Side-chain swaps in a minibinder against an archaeal acyltransferase

The target was an archaeal phospholipid:diacylglycerol acyltransferase, possibly a single domain of it.

Target sequence: MANITIKEVSEKNIPIILGLLYELGRPKPQNDSDVDSFRKLVKKYIIDSDKKIHVAMLDDTKIVGMVSMMFLSRLNRDTSEMYIPELVVLEKYHCQGIGKKLVNSCISLAKENHCHRIRLESGNQRKESHQFYKHLGFEQSALSFTMNLD

Starting binder sequence: GRRRIDFPEVRSPDGEISYRLEVVIEGGRATLRATYTDPDETEPEVVDVPESSLANWVRPHLSFMRSLQ

Predicted complex (target, then binder):
């Protein structure tokens, strides 16, 4: 079995993080100025103490996936919760346990930070993702409502 | 067939950091190998993606390389 290692992201990984976000369907840059702006946004995310990014590496050199995390405080508890906005594994490497390893690294970090829960959203049409998270111990607990403000 | 694109190595102004991007295209896929070097270590990193995605994967590397200079 190939060796999969989870690591905290560093600034040198930003180019590959941007590529992974495009694979997830985040906005693609239309010009070099857009790429520069997105690079700076990821850098700000990396240095923010309330945010984390982990990468999955195959055989210590090949980046095959990522997960991002936010620590959020709400007025109903004196502990924080973790929110997971992005999880992506390159399609070629699906079904090899990489997503599970990435999410397990989030769970470990949440426990270290004394979070009382982890939350995420998965689109209504993403049936395979719903089963993936249920198998990991998540439950579907609420509806998500969205208002577009363009 | 197999194709290779080697981008010129870039260096930080003080010369302590260098970055090199190599791309190999074969069988409809692209392998990007980025090698980051500083005084303590040389760390190659690889990603393997569909050739149709190549531009979206190269542009971020070029942006990062410009930021080092």
């Amino acid at each position: 079995m190939a060796n999969i290692t989870i690591k905290e992201v560093s600034e040198k990984n930003i180019p590959i993080i941007l590529g992974l976000l495009y694979e997830l369907g985040r906005p693609k840059p239309q010009n070099d100025s857009d790429v520069d702006s997105f690079r700076k946004l990821v850098k700000k995310y990396i240095i923010d103490s309330d945010k984390k990014i982990h990468v999955a590496m195959l055989d210590d050199t090949k980046i095959v996936g990522m997960v991002s995390m936010m620590f959020l405080s709400r007025l109903n508890r004196d502990t924080s919760e973790m929110y997971i906005p992005e999880l992506v594994v390159l399609e070629k490497y699906h079904c090899q346990g990489i997503g599970k390893k990435l999410v397990n690294s989030c769970i470990s970090l949440a426990k270290e930070n004394h979070c009382h829960r982890i939350r995420l959203e998965s689109g209504n049409q993403r049936k395979e993702s719903h089963q993936f998270y249920k198998h990991l111990g998540f439950e579907q607990s609420a509806l998500s409502f969205t208002m577009n403000l363009d | 067939g197999r194709r290779r694109i080697d981008f010129p190595e870039v260096r930080s102004p003080d010369g302590e950091i260098s970055y090199r991007l190599e791309v190999v295209i074969e069988g409809g896929r692209a392998t990007l190998r980025a090698t980051y070097t500083d005084p303590d270590e040389t760390e190659p990193e690889v990603v393997d993606v569909p050739e149709s995605s190549l531009a979206n994967w190269v542009r971020p590397h070029l942006s990062f390389m410009r930021s080092l200079q």

All structures and outcomes here were computed, and none was confirmed by experiment.

The first step was Arg59Met, in the binder's helix, where the arginine lay against target Val35. Checked in silico, it looked like a wash. Methionine kept Val35 and reached target Pro29 and Asn31, apparently for no net gain, so the starting design remained the reference.

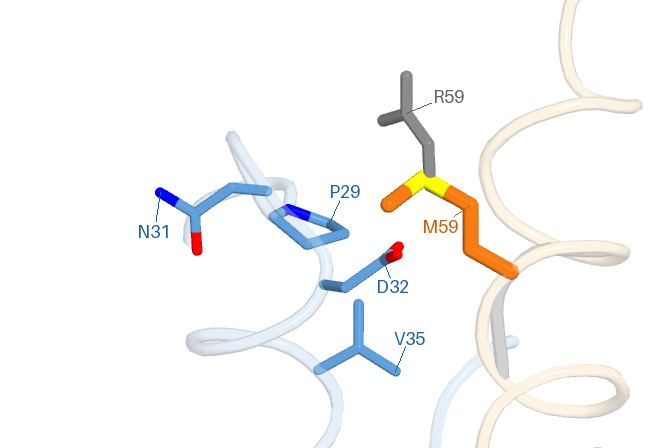
Arg59Met near target Pro29, Asn31 and Val35, with the old side chain gray, the new one orange and target residues blue. In every panel, a dashed line is a polar contact in that particular model; the discussion ignores those that don't recur across predictions.

Tyr19Glu changed a residue in the binder's second strand that only grazed target Lys12 and Pro15. With this swap, the complex was predicted to be far less stable. No reliable pose emerged, so there were no new contacts to read. The ring may have supported the binder's own fold in a way a carboxylate could not.

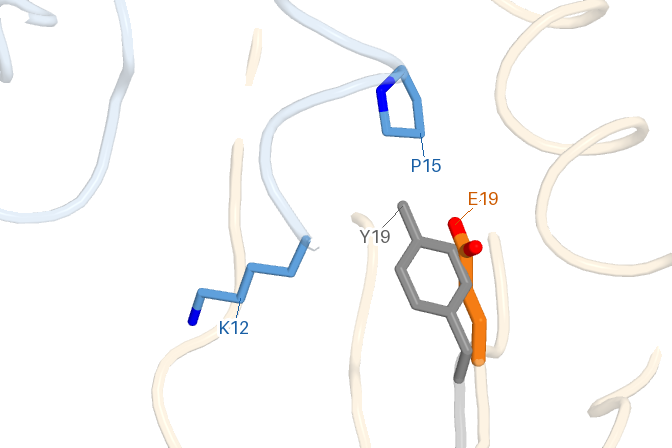
Tyr19Glu beside target Lys12 and Pro15.

His61Trp enlarged a helix residue that rested on target Pro15. For this swap, predicted binding was lower. Tryptophan kept Pro15 and added target Ile16, while binder Phe64 lost target Glu11. The bulky indole may have nudged the helix out of place.

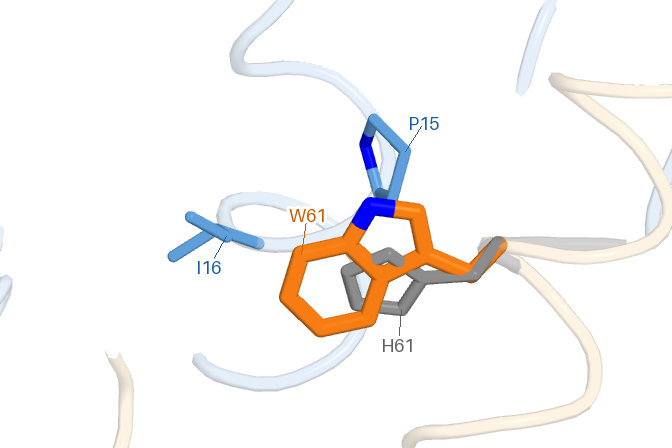
His61Trp beside target Pro15 and Ile16.

Glu43Asp shortened an acid in the fourth strand that leaned on target Lys12 and formed a salt bridge with it. Set against the reference, the variant's modelled binding was judged equivalent. Aspartate preserved both interactions, and binder Glu41 also paired with the lysine, suggesting that either length of acid would serve. The swap was not kept.

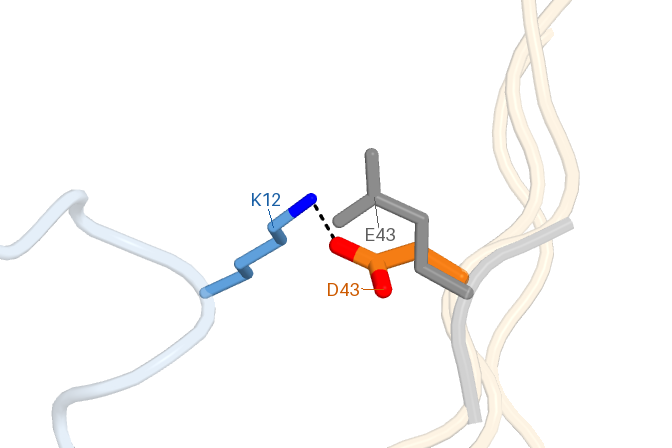
Glu43Asp next to target Lys12.

Phe64Tyr added a hydroxyl to a ring on the helix that touched target Glu11, Lys12, Pro15 and Arg39. Relative to the reference, it was predicted to bind about the same, and it was left behind. Tyrosine held only Pro15 and Arg39, so the other contacts probably contributed little.

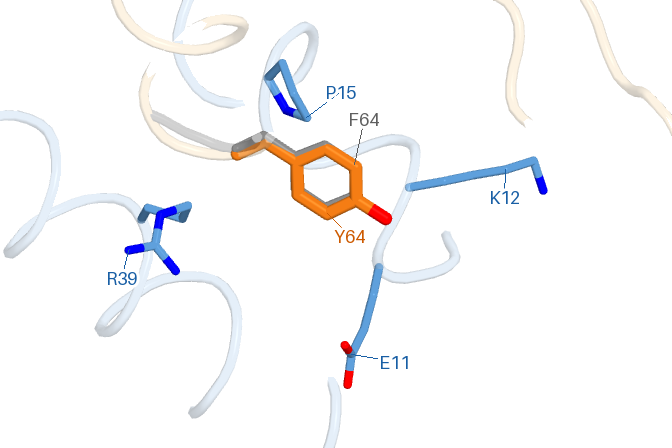
Phe64Tyr among target Glu11, Lys12, Pro15 and Arg39.

Asp48Gln removed the charge from a fourth-strand residue that had a salt bridge to target Lys92. Predicted affinity was diminished. Glutamine hydrogen-bonded to target Lys62 and Tyr93 and lay along Lys62, but neutral contacts seemed a poor substitute for an ion pair in this basic patch.

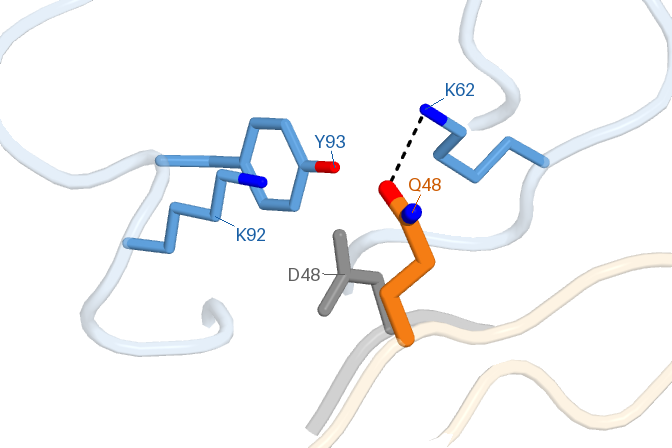
Asp48Gln with target Lys62, Lys92 and Tyr93.

Tyr36Val trimmed a third-strand ring that sat against target Lys12. In silico, this looked like a downgrade. Valine still touched the lysine, but binder Glu43 lost both its packing and its salt bridge there, and a new pairing of binder Arg66 with target Asp32 did not compensate. The ring may have held Lys12 where the acid could reach it.

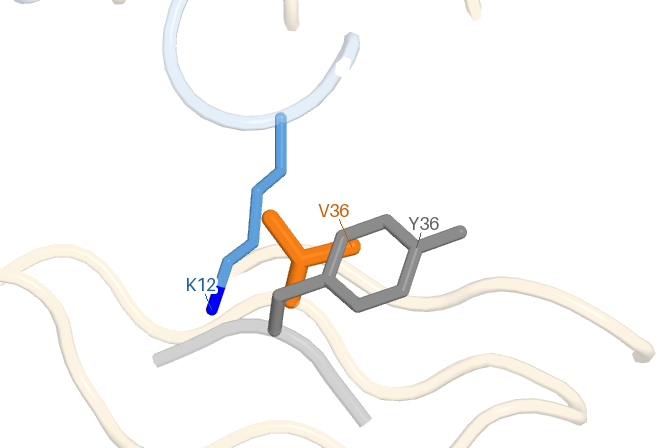
Tyr36Val next to target Lys12.

Ser63Lys replaced a helix serine that touched target Val35 and hydrogen-bonded to target Asp36 and Arg39. With lysine in place, the complex was expected to be less stable. The lysine kept Val35 and formed a salt bridge to Asp36, but the serine's hydrogen bonds were gone, and binder Phe64 came away from target Glu11 and Arg39. A long cation may have been awkward so near that arginine.

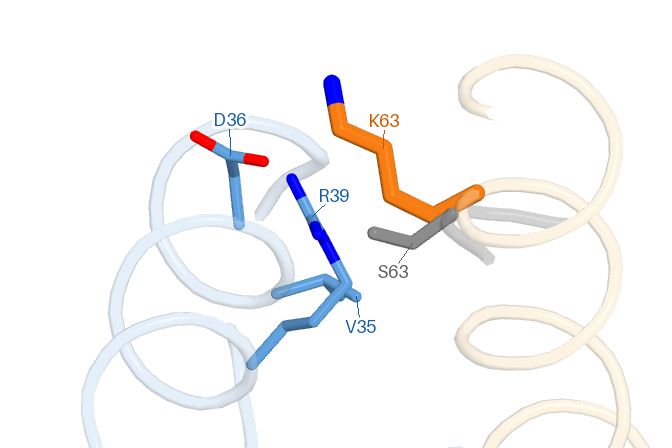
Ser63Lys with target Val35, Asp36 and Arg39.

Tyr36Asp/Arg59Phe changed two binder residues together, the strand tyrosine on target Lys12 and the helix arginine on target Val35. For this pair, computed binding was far lower. Each new side chain only brushed its partner, and binder Glu43 again let go of Lys12, although binder Asp48 gained a salt bridge to target Lys62. Losing the tyrosine was a plausible cause, given Tyr36Val, but the two swaps were not separated.

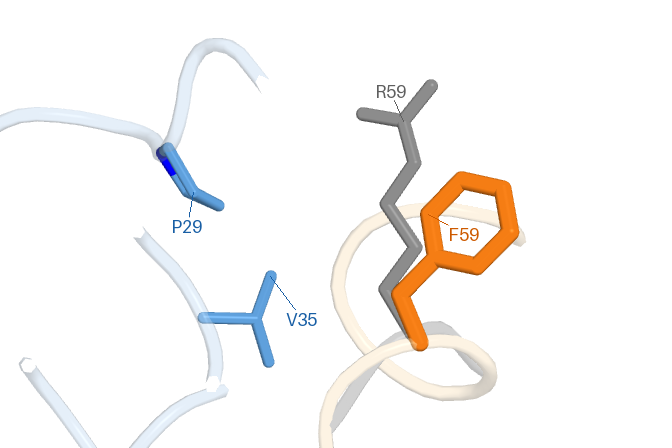
Arg59Phe near target Pro29 and Val35.

Pro60Leu altered a helix residue in contact with target Pro15 and Leu18. Compared with the reference, the variant's predicted binding was judged better, and it became the new reference. Leucine settled among target Leu18, Tyr22 and Val35, probably filling that hydrophobic patch more fully, and its backbone may also have suited the helix better. Elsewhere, binder Val47 gained target Ile16 and binder Asp48 paired with target Lys62, while binder Trp57 lost target Glu23 and Leu90.

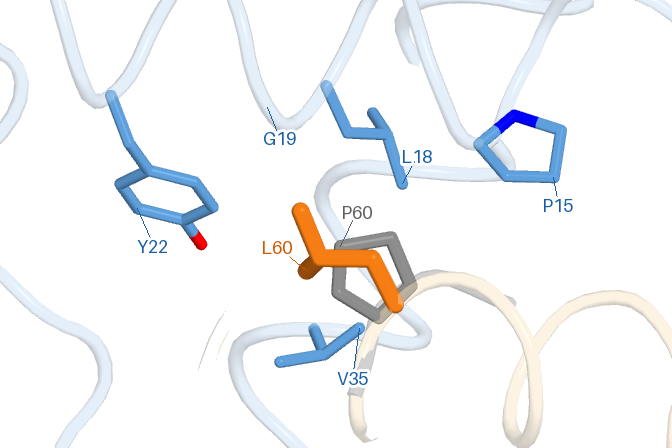
Pro60Leu among target Pro15, Leu18, Tyr22 and Val35.

Glu43Asp was then tried on the Leu60 background, where the glutamate still lay against target Lys12 and paired with its charge. Relative to this reference, it was expected to bind much the same. Aspartate again kept both interactions and binder Glu41 joined in, so the position seemed indifferent to the shorter reach. The reference did not change.

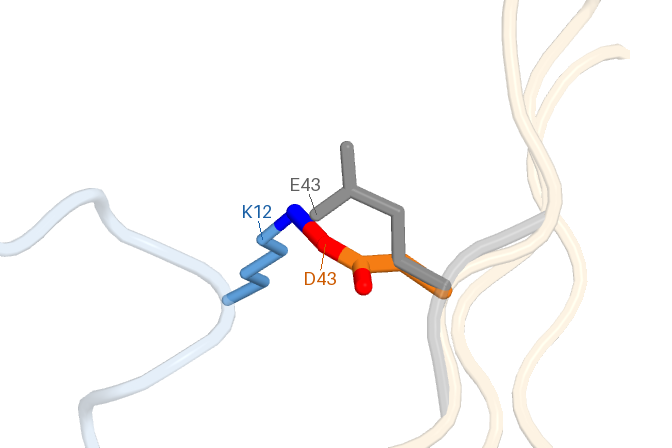
Glu43Asp beside target Lys12.

Ser53Tyr/Arg59Lys made two swaps in the helix. The serine scarcely reached target Glu23, while the arginine by now touched target Asn31 and Val35 and had a salt bridge to target Asp32. Modelled affinity fell below that of the reference. Tyrosine made no more of Glu23 than serine had, and lysine retained only Val35. The lost bridge may have mattered, but methionine had been tolerated at position 59 on the earlier background, and the tyrosine could also have been responsible.

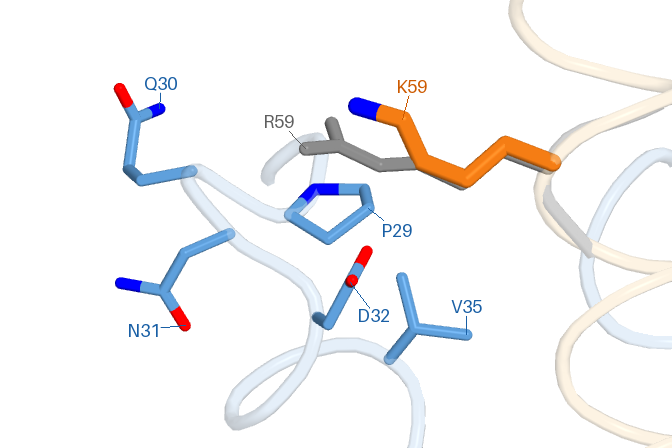
Arg59Lys near target Asn31, Asp32 and Val35.

His61Tyr put a different ring at the helix position resting on target Pro15. The computed comparison looked like a draw, and histidine stayed. Tyrosine added target Ile16, as tryptophan had, and new polar contacts elsewhere came with the loss of binder Asp48's hold on target Lys62. A single ring was perhaps easier to accommodate than an indole.

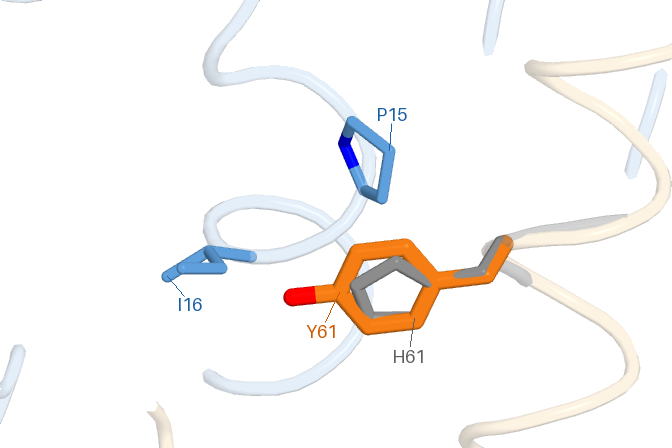
His61Tyr beside target Pro15 and Ile16.

Ser63Val removed the helix hydroxyl that hydrogen-bonded to target Asp36 and Arg39. Once the binder acquired it, the complex was predicted to be more stable, and the swap joined Leu60 in the reference. Valine nestled against target Asp32, Val35 and Asp36, although binder Phe64 lost target Glu11 and Arg39. Taken with Ser63Lys, this suggested that compact nonpolar packing suited the site better than hydrogen bonds or a long charged chain, despite the acids nearby.

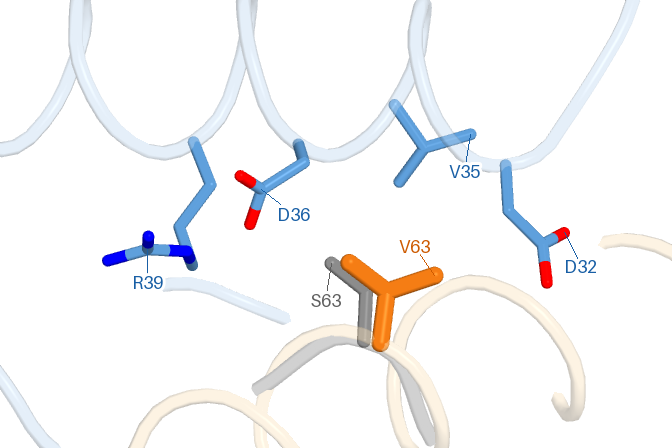
Ser63Val with target Asp32, Val35, Asp36 and Arg39.

Glu43Asp/Glu45Phe changed two acids in the fourth strand. The first had a salt bridge to target Lys12, and the second touched target Asn13 and Ile16, with a hydrogen bond to the asparagine. For this pair, predicted binding was higher, and both swaps were carried forward. Aspartate kept the bridge and lay against Lys12, while phenylalanine spread over Lys12, Asn13 and Ile16. Binder Tyr19 gained a hydrogen bond to the backbone of target Lys12, and binder Phe64 regained target Arg39. Since Glu43Asp alone had been neutral on earlier backgrounds, burial of nonpolar surface by the ring was the likelier explanation, though Glu45Phe was never tried alone.

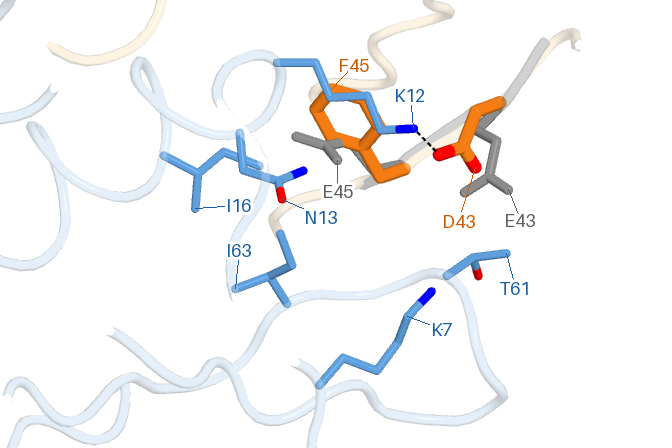
Glu43Asp/Glu45Phe with target Lys12, Asn13, Ile16 and their neighbours.

Trp57Tyr shrank a helix aromatic that covered target Ile16, Gly19 and Leu20. Against the reference, its computed binding was judged equivalent, so tryptophan remained. Tyrosine gave up Ile16 and Leu20 but hydrogen-bonded to target Glu23 and the Gly19 backbone, apparently an even exchange of hydrophobic contact for polar contact.

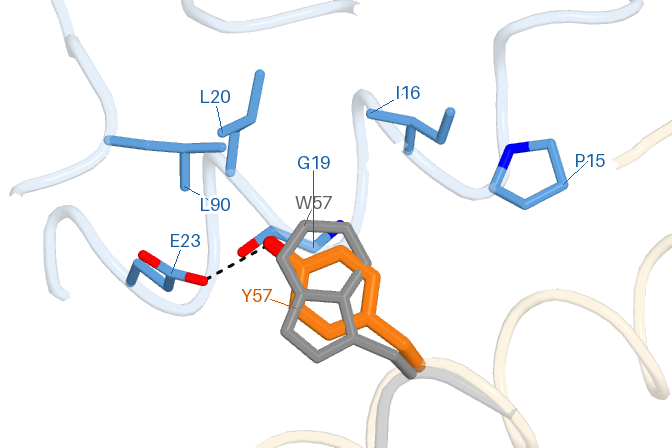
Trp57Tyr among target Ile16, Gly19, Leu20 and Glu23.

Tyr36Val/Phe45Leu replaced two strand aromatics, both touching target Lys12, with the phenylalanine also on target Asn13 and Ile16. Relative to the reference, the variant was predicted to bind worse. Both smaller residues still met Lys12, but leucine fell short of Ile16, and binder Tyr19 lost its hydrogen bond to the target backbone. Tyr36Val had already been unfavorable alone, so the leucine's share was uncertain.

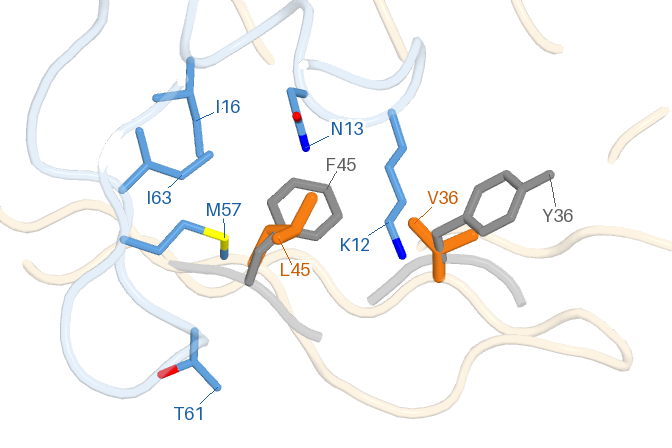
Tyr36Val/Phe45Leu with target Lys12, Asn13, Ile16 and their neighbours.

Leu60Glu put a charge at the helix position seated among target Leu18, Tyr22 and Val35. Predicted affinity was sharply diminished. Glutamate touched the same residues and target Pro15 too, but the hydrogen bonds from binder Tyr19 to target Lys12 and from binder Asp48 to target Tyr93 disappeared. The likely cost was stripping water from a carboxylate in a hydrophobic patch that offered no countercharge.

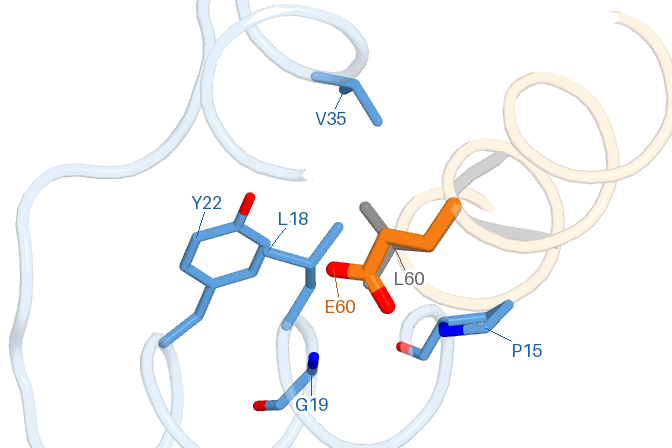
Leu60Glu among target Pro15, Leu18, Tyr22 and Val35.

His61Ile/Arg66Lys changed the helix histidine on target Pro15 and the helix arginine paired with target Asp32. Checked in silico, it looked like a large downgrade. Isoleucine still touched Pro15, but lysine found no lasting partner. Binder Val47 also lost target Ile16 and binder Asp48 lost target Tyr93, despite gains for binder Phe45 and Trp57. The missing salt bridge, a β-branched residue in place of the ring, or both could have been responsible.

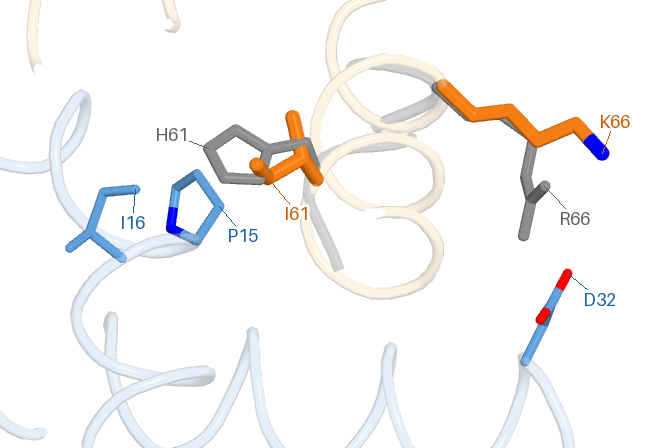
His61Ile/Arg66Lys with target Pro15, Ile16 and Asp32.

The best design overall carried Glu43Asp/Glu45Phe/Pro60Leu/Ser63Val. It was predicted to bind far better than the start, through a confidently modelled interface.

Final binder sequence: GRRRIDFPEVRSPDGEISYRLEVVIEGGRATLRATYTDPDETDPFVVDVPESSLANWVRLHLVFMRSLQ

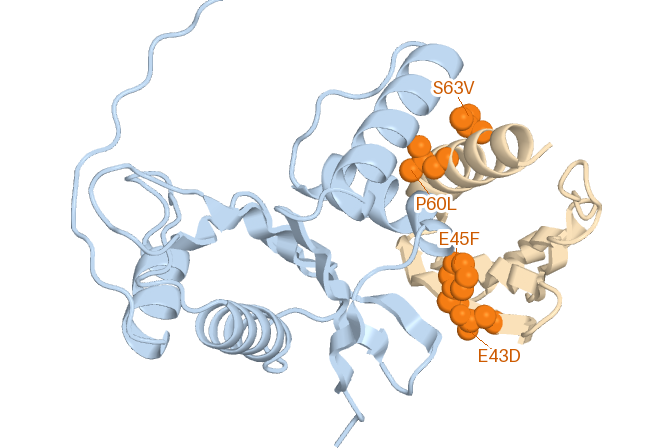
The final complex, with the target pale blue, the binder pale orange and the side chains that differ from the start as orange spheres.

For this target, the predictions favored a binder helix with a largely nonpolar face: leucine at 60 against target Leu18, Tyr22 and Val35, and a compact valine at 63. Around them, binder position 57 accepted tryptophan or tyrosine, 61 histidine or tyrosine, and 64 phenylalanine or tyrosine. Binder Arg59 and Arg66 paired with target Asp32, though neither salt bridge was shown to be essential.

On the sheet, binder Val46 made backbone hydrogen bonds to target Thr61 and Ile63 in both the starting and final designs. The predictions favored surrounding target Lys12 with aromatics at binder positions 19, 36 and probably 45, alongside either acid at 43, and keeping an aspartate at 48 for target Lys62 and Lys92. They disfavored glutamate at binder positions 19 and 60, lysine at 63, tryptophan at 61, glutamine at 48 and loss of the ring at 36, even where such swaps brought new contacts.